# Substitutions in an antibody Fv against a DUF2007 protein

The target is a DUF2007 domain-containing protein from Planctomycetia: MRVDICSREDMETQALLLQALAEIGAIPDQGAILDLPLGQGLHRFIAPDGMLTVFADAWGVDLEGPDDLVQRVQMAMAKA

The starting Fv is: VH: EVTLKESGPALVKPTQTLTLTCTFSGFSLSTDSLRFGWIRQPPGKALEWLANIMDGDEKGYNPSLKNRLTISKDTSKNQVVLTMTNMDPVDTATYYCARKITGKGEVWGQGTMVTVSS VL: DIQMTQSPSSLSASVGDRVTITCLASEDIDILLAWYQQKPGKAPKLLIYAASMLDSGVPSRFSGSGSGTDYTLTISSLQPEDFATYYCQQGIDLPPTFGGGTKVEIK

The two are predicted to dock like this:
């Protein structure tokens, strides 16, 4: 499942995304440190039950991963 | 099921303003978070990205054409509109609209040929 | 602008051949590269995104690889329906520029 999150300039929504990832136990792969706005490229997050990828590209910021994980991130973002 | 269709004039004179409309169905601009773009292709040449419009009316333009392009949404008509000013014969191309889902599930219109000639 | 240099510009191949198309970016695009197939009179169709990920419904004979500035599309066993023009596109930054295309023709 891949979903649109926000623009690359939307630091508020990107912050909510990172907060939601942390809340569900998804941490940056290999201990990477992430700044806002997210740098161009792929940002991997490892959760106990799978991997999530955040794309920061020409079209915006997207989230991809297993359907259940993506839906949990979206729910966590909506509660914030 | 999402469908896209471009509409606009087939012939435009130099210096005129081109207005292209992308009409879509199978979703709603008022409730769905979706990204749209316009791409053109001159006859026998490569694809060229023109503009995109995203959530919250956030917009991006090809920097070489930025001052000639305007993209907008019309939520009441389920349309995305591209305006390109000061048309020139070099702008003769097939113009496509596309719904961009980053890296997955792209939908393109059939394209509309626009000829710029006196 | 990030320039995309695609090679070859055209090639001739037979059904069953292995076909390789390359794309060079003028700067690092961090695997944010897409491959499109276009047949005459039709809109482009996405084949591969993020350099190596097949779009839904794309046959497994298509594969992509690469990193940094160098990327490759491979068709492992060419089929009659694969004769088309192929384009790469970088998606890391605006404008999301395309390669010049590779026309794959029947031998």
């Amino acid at each position: 499942m891949r979903v649109d999150i926000c623009s690359r300039e939307d630091m508020e929504t990107q912050a909510l995304l990172l907060q939601a990832l942390a809340e569900i136990g998804a941490i940056p792969d290999q201990g990477a440190i992430l700044d806002l706005p997210l740098g161009q490229g792929l940002h991997r997050f490892i959760a106990p039950d799978g991997m999530l990828t955040v794309f920061a590209d020409a079209w915006g910021v997207d989230l991809e991963g297993p359907d259940d994980l993506v839906q949990r991130v979206q729910m966590a973002m909506a509660k914030a | 099921e999402v469908t896209l269709k471009e509409s606009g004039p087939a012939l435009v004179k130099p210096t005129q303003t081109l207005t292209l409309t992308c009409t879509f169905s199978g979703f709603s601009l008022s409730t769905d978070s979706l990204r749209f773009g316009w791409i053109r292709q001159p006859p026998g040449k490569a694809l060229e990205w023109l503009a995109n419009i995203m959530d919250g009316d956030e917009k991006g333009y090809n920097p070489s054409l930025k001052n000639r392009l305007t993209i907008s949404k019309d939520t009441s008509k389920n349309q995305v509109v591209l305006t390109m000013t000061n048309m020139d014969p070099v702008d003769t191309a097939t113009y496509y609209c596309a719904r961009k889902i980053t890296g997955k599930g792209e939908v393109w219109g059939q394209g509309t040929m626009v000829t710029v000639s006196s | 602008d990030i320039q995309m240099t695609q090679s070859p510009s055209s090639l001739s191949a037979s059904v069953g051949d292995r076909v390789t198309i390359t794309c060079l970016a003028s700067e690092d695009i961090d695997i944010l590269l897409a491959w499109y197939q276009q047949k005459p009179g039709k809109a482009p169709k996405l084949l591969i995104y993020a350099a190596s990920m097949l779009d839904s419904g794309v046959p497994s004979r298509f594969s992509g690889s690469g990193s940094g500035t160098d990327y490759t599309l491979t068709i492992s066993s060419l089929q009659p329906e694969d004769f088309a023009t192929y384009y790469c596109q970088q998606g890391i930054d605006l404008p999301p520029t395309f390669g010049g295309g590779t026309k794959v023709e029947i031998k």

The site combines strands bearing target R2, D4, L42, F55, D57 and D62 with loops bearing Q40, A58 and W59. Initially, heavy-chain R35 forms salt bridges with target D4 and D62, heavy-chain M54 and K100 lie against target W59, and the light chain covers target Q40, L42, F55 and A58.

None of these antibodies has been made or assayed, so every structure and binding effect is a prediction. Numbering is sequential along each chain, and each variant is built on the best design so far, called the template.

## 1. Heavy-chain R35E+T102V

As a result of heavy-chain R35E+T102V, predicted affinity is lost. R35 pairs with target D4 and D62 and hydrogen-bonds to nearby backbone, while heavy-chain T102 rests on target R2 and D62. The variant cannot be placed reliably. Repulsion between glutamate and those aspartates is plausible, although valine may share the blame.

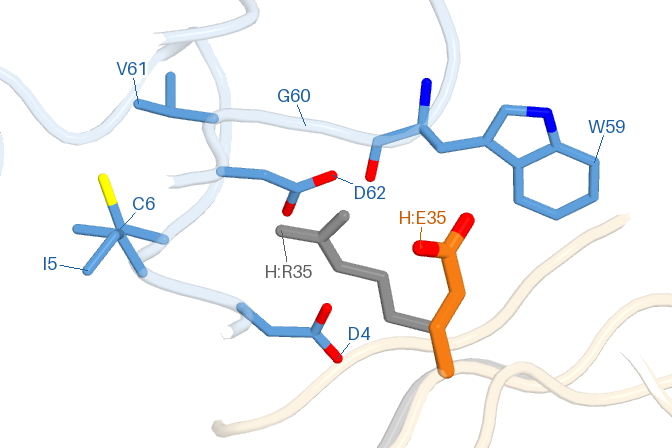
Heavy-chain R35E, overlaid on the template's pose near target D4, W59 and D62, with the old side chain gray, the new one orange and target residues blue. Each close-up shows one of several predicted models, with close polar atoms joined by dashes; some don't hold up in repeat predictions, and the text doesn't count them.

## 2. Light-chain I92V

With light-chain I92V, predicted binding stays about where it was. Valine gives up isoleucine's packing against target Q40, and its backbone bonds to target R8. Light-chain D30 picks up target Q40, perhaps compensating. The template keeps isoleucine.

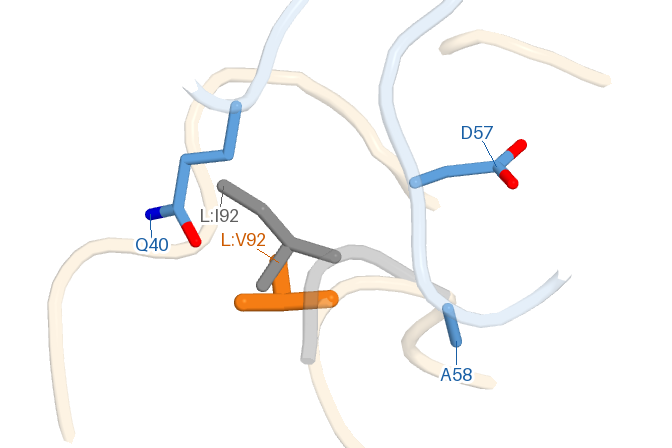
Light-chain I92V beside target Q40, D57 and A58.

## 3. Light-chain L94I

For light-chain L94I, modelled binding persists essentially unchanged. Leucine sits against target A58, whereas isoleucine only grazes it, and light-chain D93 loses its hydrogen bond to target Q40. Neither contact seems decisive, and leucine stays.

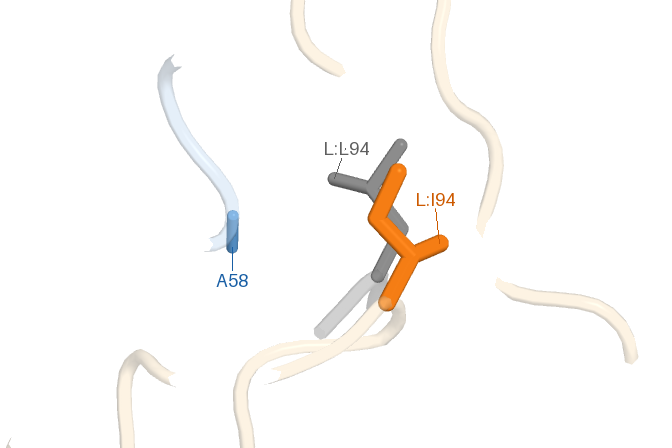
Light-chain L94I beside target A58.

## 4. Heavy-chain S30D+D55R

Under heavy-chain S30D+D55R, the interface is predicted to become stronger. Neither original residue holds a steady contact, and D30 has none either, but R55 forms a salt bridge with target D4. Heavy-chain R35 loses its bond to the backbone of target C6. Reversing a charge beside an acidic strand is the likely benefit, though the pair does not isolate it. Both substitutions enter the template.

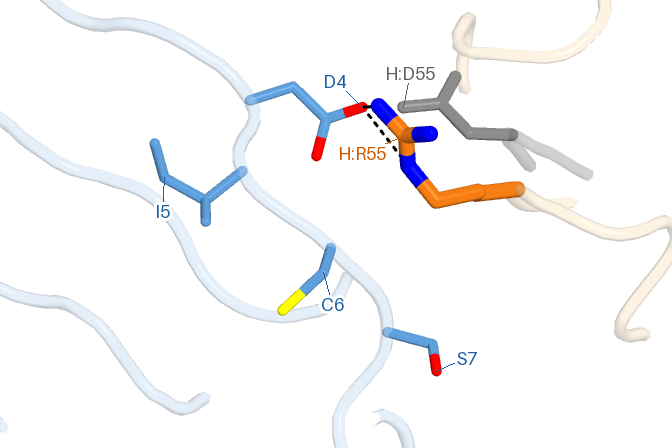
Heavy-chain D55R alongside target D4, I5, C6 and S7.

## 5. Light-chain I92Y

Judged against the template, the light-chain I92Y variant's predicted hold is neither firmer nor looser. Both residues lean on target Q40 and make backbone hydrogen bonds to target Q40 and A58. Reliance on backbone may explain why valine and tyrosine are both tolerated. The template is unchanged.

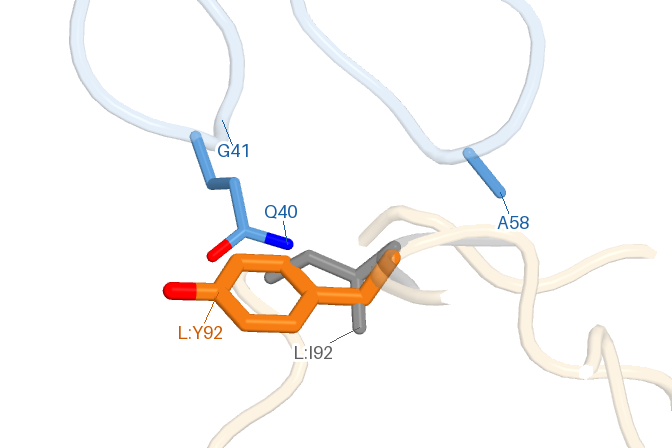
Light-chain I92Y near target Q40, G41 and A58.

## 6. Heavy-chain T102P+E106L

The heavy-chain T102P+E106L variant is predicted to perform better than the template. Threonine here touches only target V3, while proline fits against target R2, V3 and D62 and bonds to R2 through its backbone. Leucine reaches target W59, where glutamate had no lasting contact.

Heavy-chain G103 adds backbone bonds to target R2 and D62, and heavy-chain K100 pairs with target D57, although light-chain L32 leaves target L42 and F55. Proline may stiffen the loop in a useful shape while leucine covers the indole, but their shares cannot be separated. Both carry forward.

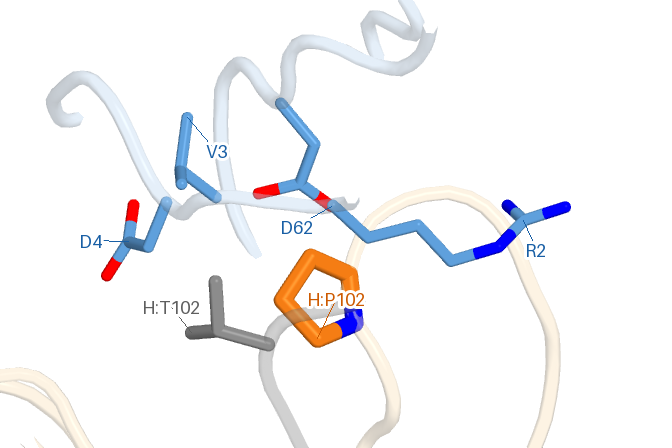
Heavy-chain T102P, with the old binder overlaid on the new pose, near target R2, V3, D4 and D62.

## 7. Light-chain D30A

As a result of light-chain D30A, predicted affinity is gained. Aspartate and alanine both merely brush target Q40 and G41, so the contacts do not explain the gain. Alanine joins the template.

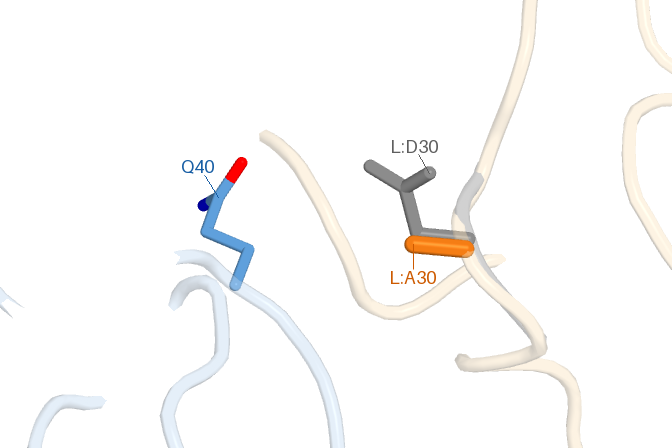
Light-chain D30A beside target Q40.

## 8. Heavy-chain P102Y+K104R

When it comes to heavy-chain P102Y+K104R, predicted binding gets much worse. Of proline's contacts, tyrosine retains only packing against target R2. Lysine lies against that same residue despite their like charges, whereas the new arginine finds no steady partner. Heavy-chain G103 and light-chain Y49 also lose hydrogen bonds to target R2, suggesting a poorly seated loop. The template stands.

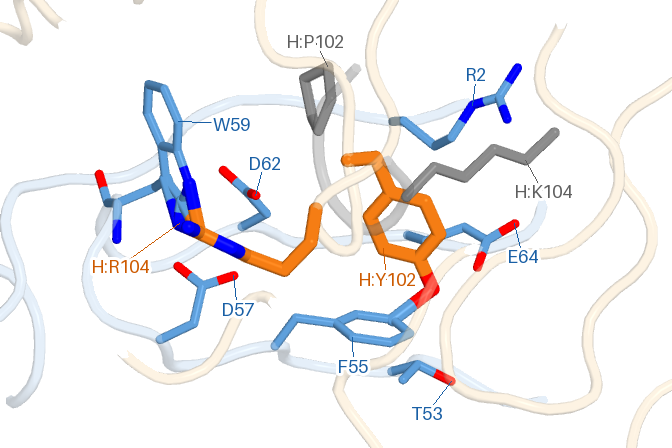
Heavy-chain P102Y+K104R among target R2, F55, D57, W59 and D62.

## 9. Heavy-chain P102W + light-chain I31K

For heavy-chain P102W + light-chain I31K, modelled binding deteriorates sharply. In the template, proline fits against target R2, V3 and D62, and isoleucine against target L42. The variant has no dependable pose to compare. Tryptophan's bulk or lysine's charge beside a leucine could be responsible, and neither is kept.

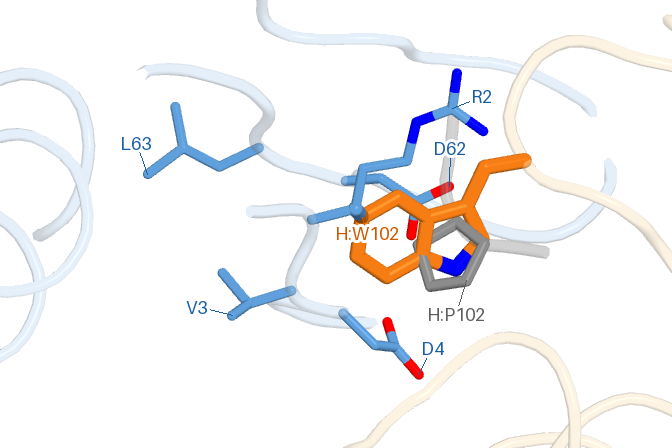
Heavy-chain P102W near target R2, V3, D4 and D62.

## 10. Light-chain M53R

Under light-chain M53R, the modelled interface becomes neither stronger nor weaker. Methionine scarcely reaches target R44. Arginine gains a salt bridge to target E64 but sits near the positive R44, so attraction and repulsion may cancel. Methionine stays.

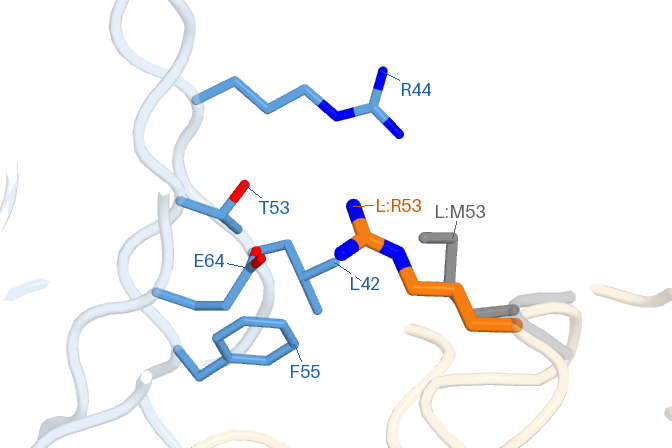
Light-chain M53R near target R44, F55 and E64.

## 11. Heavy-chain P102D+K104A

Judged against the template, the heavy-chain P102D+K104A variant's predicted hold is far looser. Aspartate forms a salt bridge with target R2 but approaches the acidic target D62 and E64, while alanine loses lysine's contact with R2. The backbone bonds from heavy-chain positions 102 and 103 disappear, and the new ion pair apparently cannot offset these costs. Neither substitution is retained.

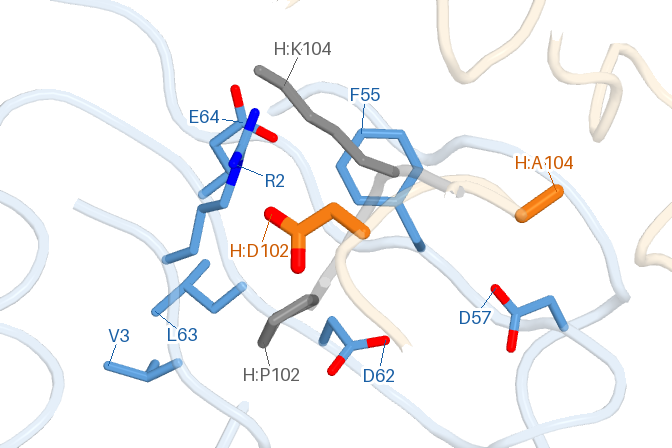
Heavy-chain P102D+K104A near target R2, D57, D62 and E64.

## 12. Heavy-chain R35K + light-chain G91R

The heavy-chain R35K + light-chain G91R variant is predicted to perform worse than the template. Lysine preserves the salt bridges to target D4 and D62, and light-chain R91 adds one to target D57. However, heavy-chain P102 and G103 lose their backbone bonds to target R2, so the cost may be indirect and could come from either substitution. Both are dropped.

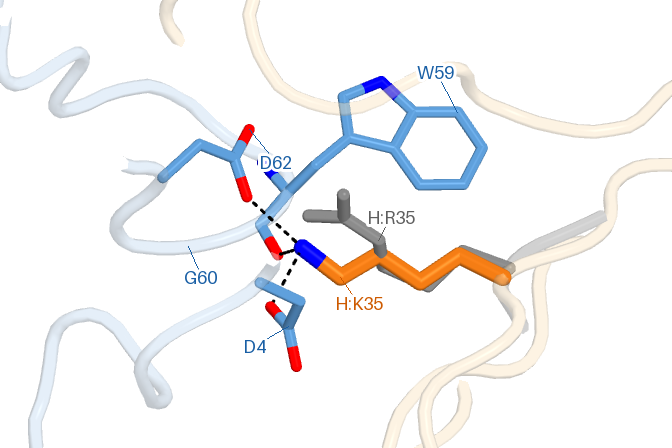
Heavy-chain R35K near target D4, W59, G60 and D62.

## 13. Light-chain P96L

As a result of light-chain P96L, computed affinity rises. Proline has no steady target contact in this template, whereas leucine reaches target W59, which heavy-chain W49 no longer touches. Heavy-chain R55 also settles against target D4 and C6. A longer nonpolar side chain probably suits the indole better, and leucine enters the template.

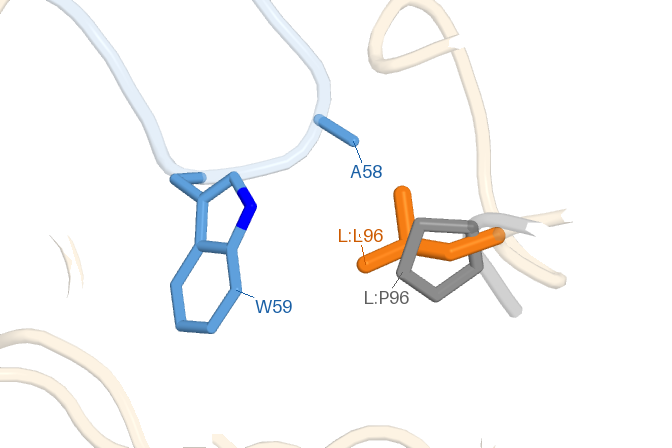
Light-chain P96L beside target A58 and W59.

## 14. Heavy-chain I53V+P102L

With heavy-chain I53V+P102L, predicted binding gets much worse. Valine loses only a glancing contact with target W59. Leucine keeps proline's packing partners and adds target D4, but lacks the backbone bond to target R2. Heavy-chain R35 and R55 also lose bonds to the target backbone. Extra packing seems a poor trade for that geometry, though valine may contribute too. The template stands.

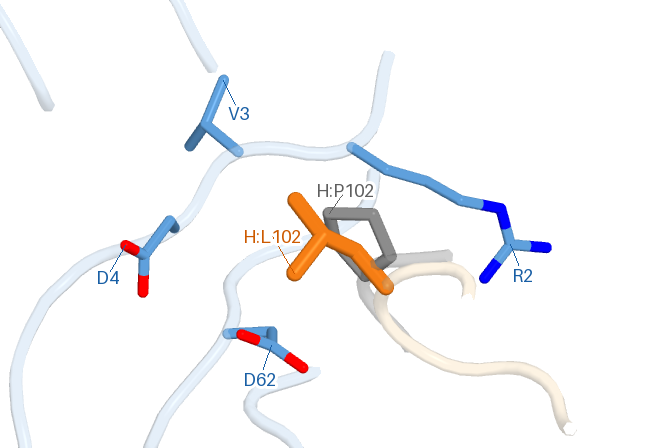
Heavy-chain P102L near target R2, V3, D4 and D62.

## 15. Light-chain I31G

For light-chain I31G, predicted binding remains about the same. Glycine removes isoleucine's packing against target L42, so that contact appears dispensable. The template nevertheless keeps isoleucine.

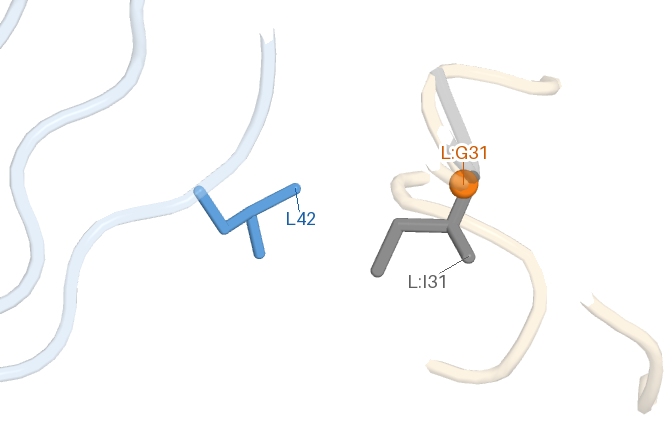
Light-chain I31G beside target L42.

## 16. Heavy-chain R55K

Under heavy-chain R55K, the interface is expected to become weaker. Arginine lies along target D4, I5 and C6, engaging both the carboxylate and the backbone of D4. Lysine still touches target D4 and bonds to the I5 backbone, but loses the salt bridge. The broad guanidinium group seems to matter beyond its charge, and arginine stays.

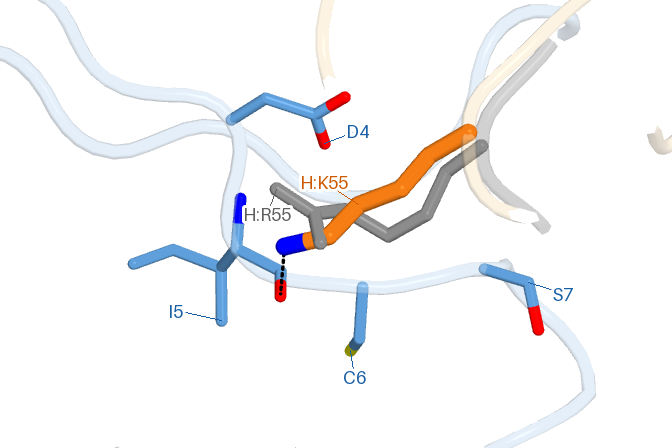
Heavy-chain R55K alongside target D4, I5, C6 and S7.

## 17. Heavy-chain N52M

Judged against the template, the heavy-chain N52M variant's modelled hold is neither firmer nor looser. Both side chains rest against target W59, while light-chain L94 slips off target A58. Added hydrophobicity brings no evident net benefit here, and asparagine remains.

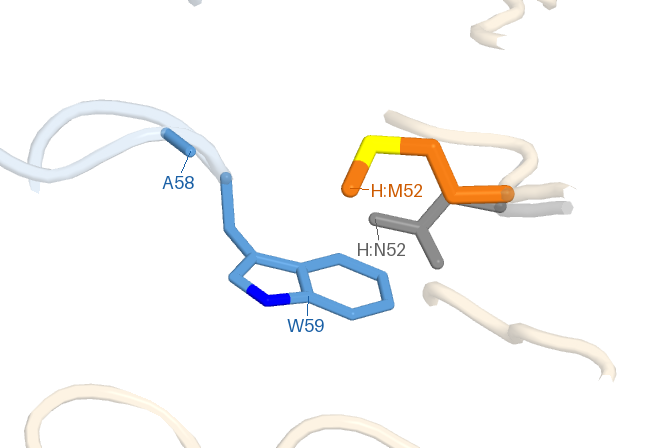
Heavy-chain N52M beside target A58 and W59.

## The best design and what the target wants

The best design carries heavy-chain S30D+D55R+T102P+E106L and light-chain D30A+P96L, and is predicted to bind far better than the start.

Its sequence is: VH: EVTLKESGPALVKPTQTLTLTCTFSGFSLDTDSLRFGWIRQPPGKALEWLANIMRGDEKGYNPSLKNRLTISKDTSKNQVVLTMTNMDPVDTATYYCARKIPGKGLVWGQGTMVTVSS VL: DIQMTQSPSSLSASVGDRVTITCLASEDIAILLAWYQQKPGKAPKLLIYAASMLDSGVPSRFSGSGSGTDYTLTISSLQPEDFATYYCQQGIDLPLTFGGGTKVEIK

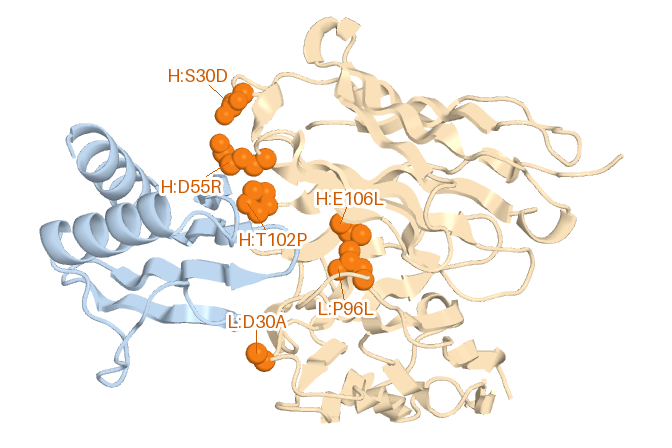
The whole final complex, with the target pale blue, the binder pale orange and side chains that differ from the start as orange spheres.

The predictions favor arginines at heavy-chain 35 and 55, facing the acidic patch of target D4 and D62, with the clearest evidence at 55. Around target W59 they favor nonpolar packing, from leucine at light-chain 96 and probably at heavy-chain 106. They also favor proline at heavy-chain 102, in a loop whose backbone bonds to target R2 and D62. Every variant replacing that proline fares far worse, though each carries a second substitution.

Alanine is preferred to aspartate at light-chain 30, while light-chain 53, 92 and 94 and heavy-chain 52 tolerate the alternatives tried. The models argue against acidic residues facing the target's aspartates, lysine at heavy-chain 55, bulky side chains at heavy-chain 102, and salt bridges gained at the expense of that loop's backbone hydrogen bonds.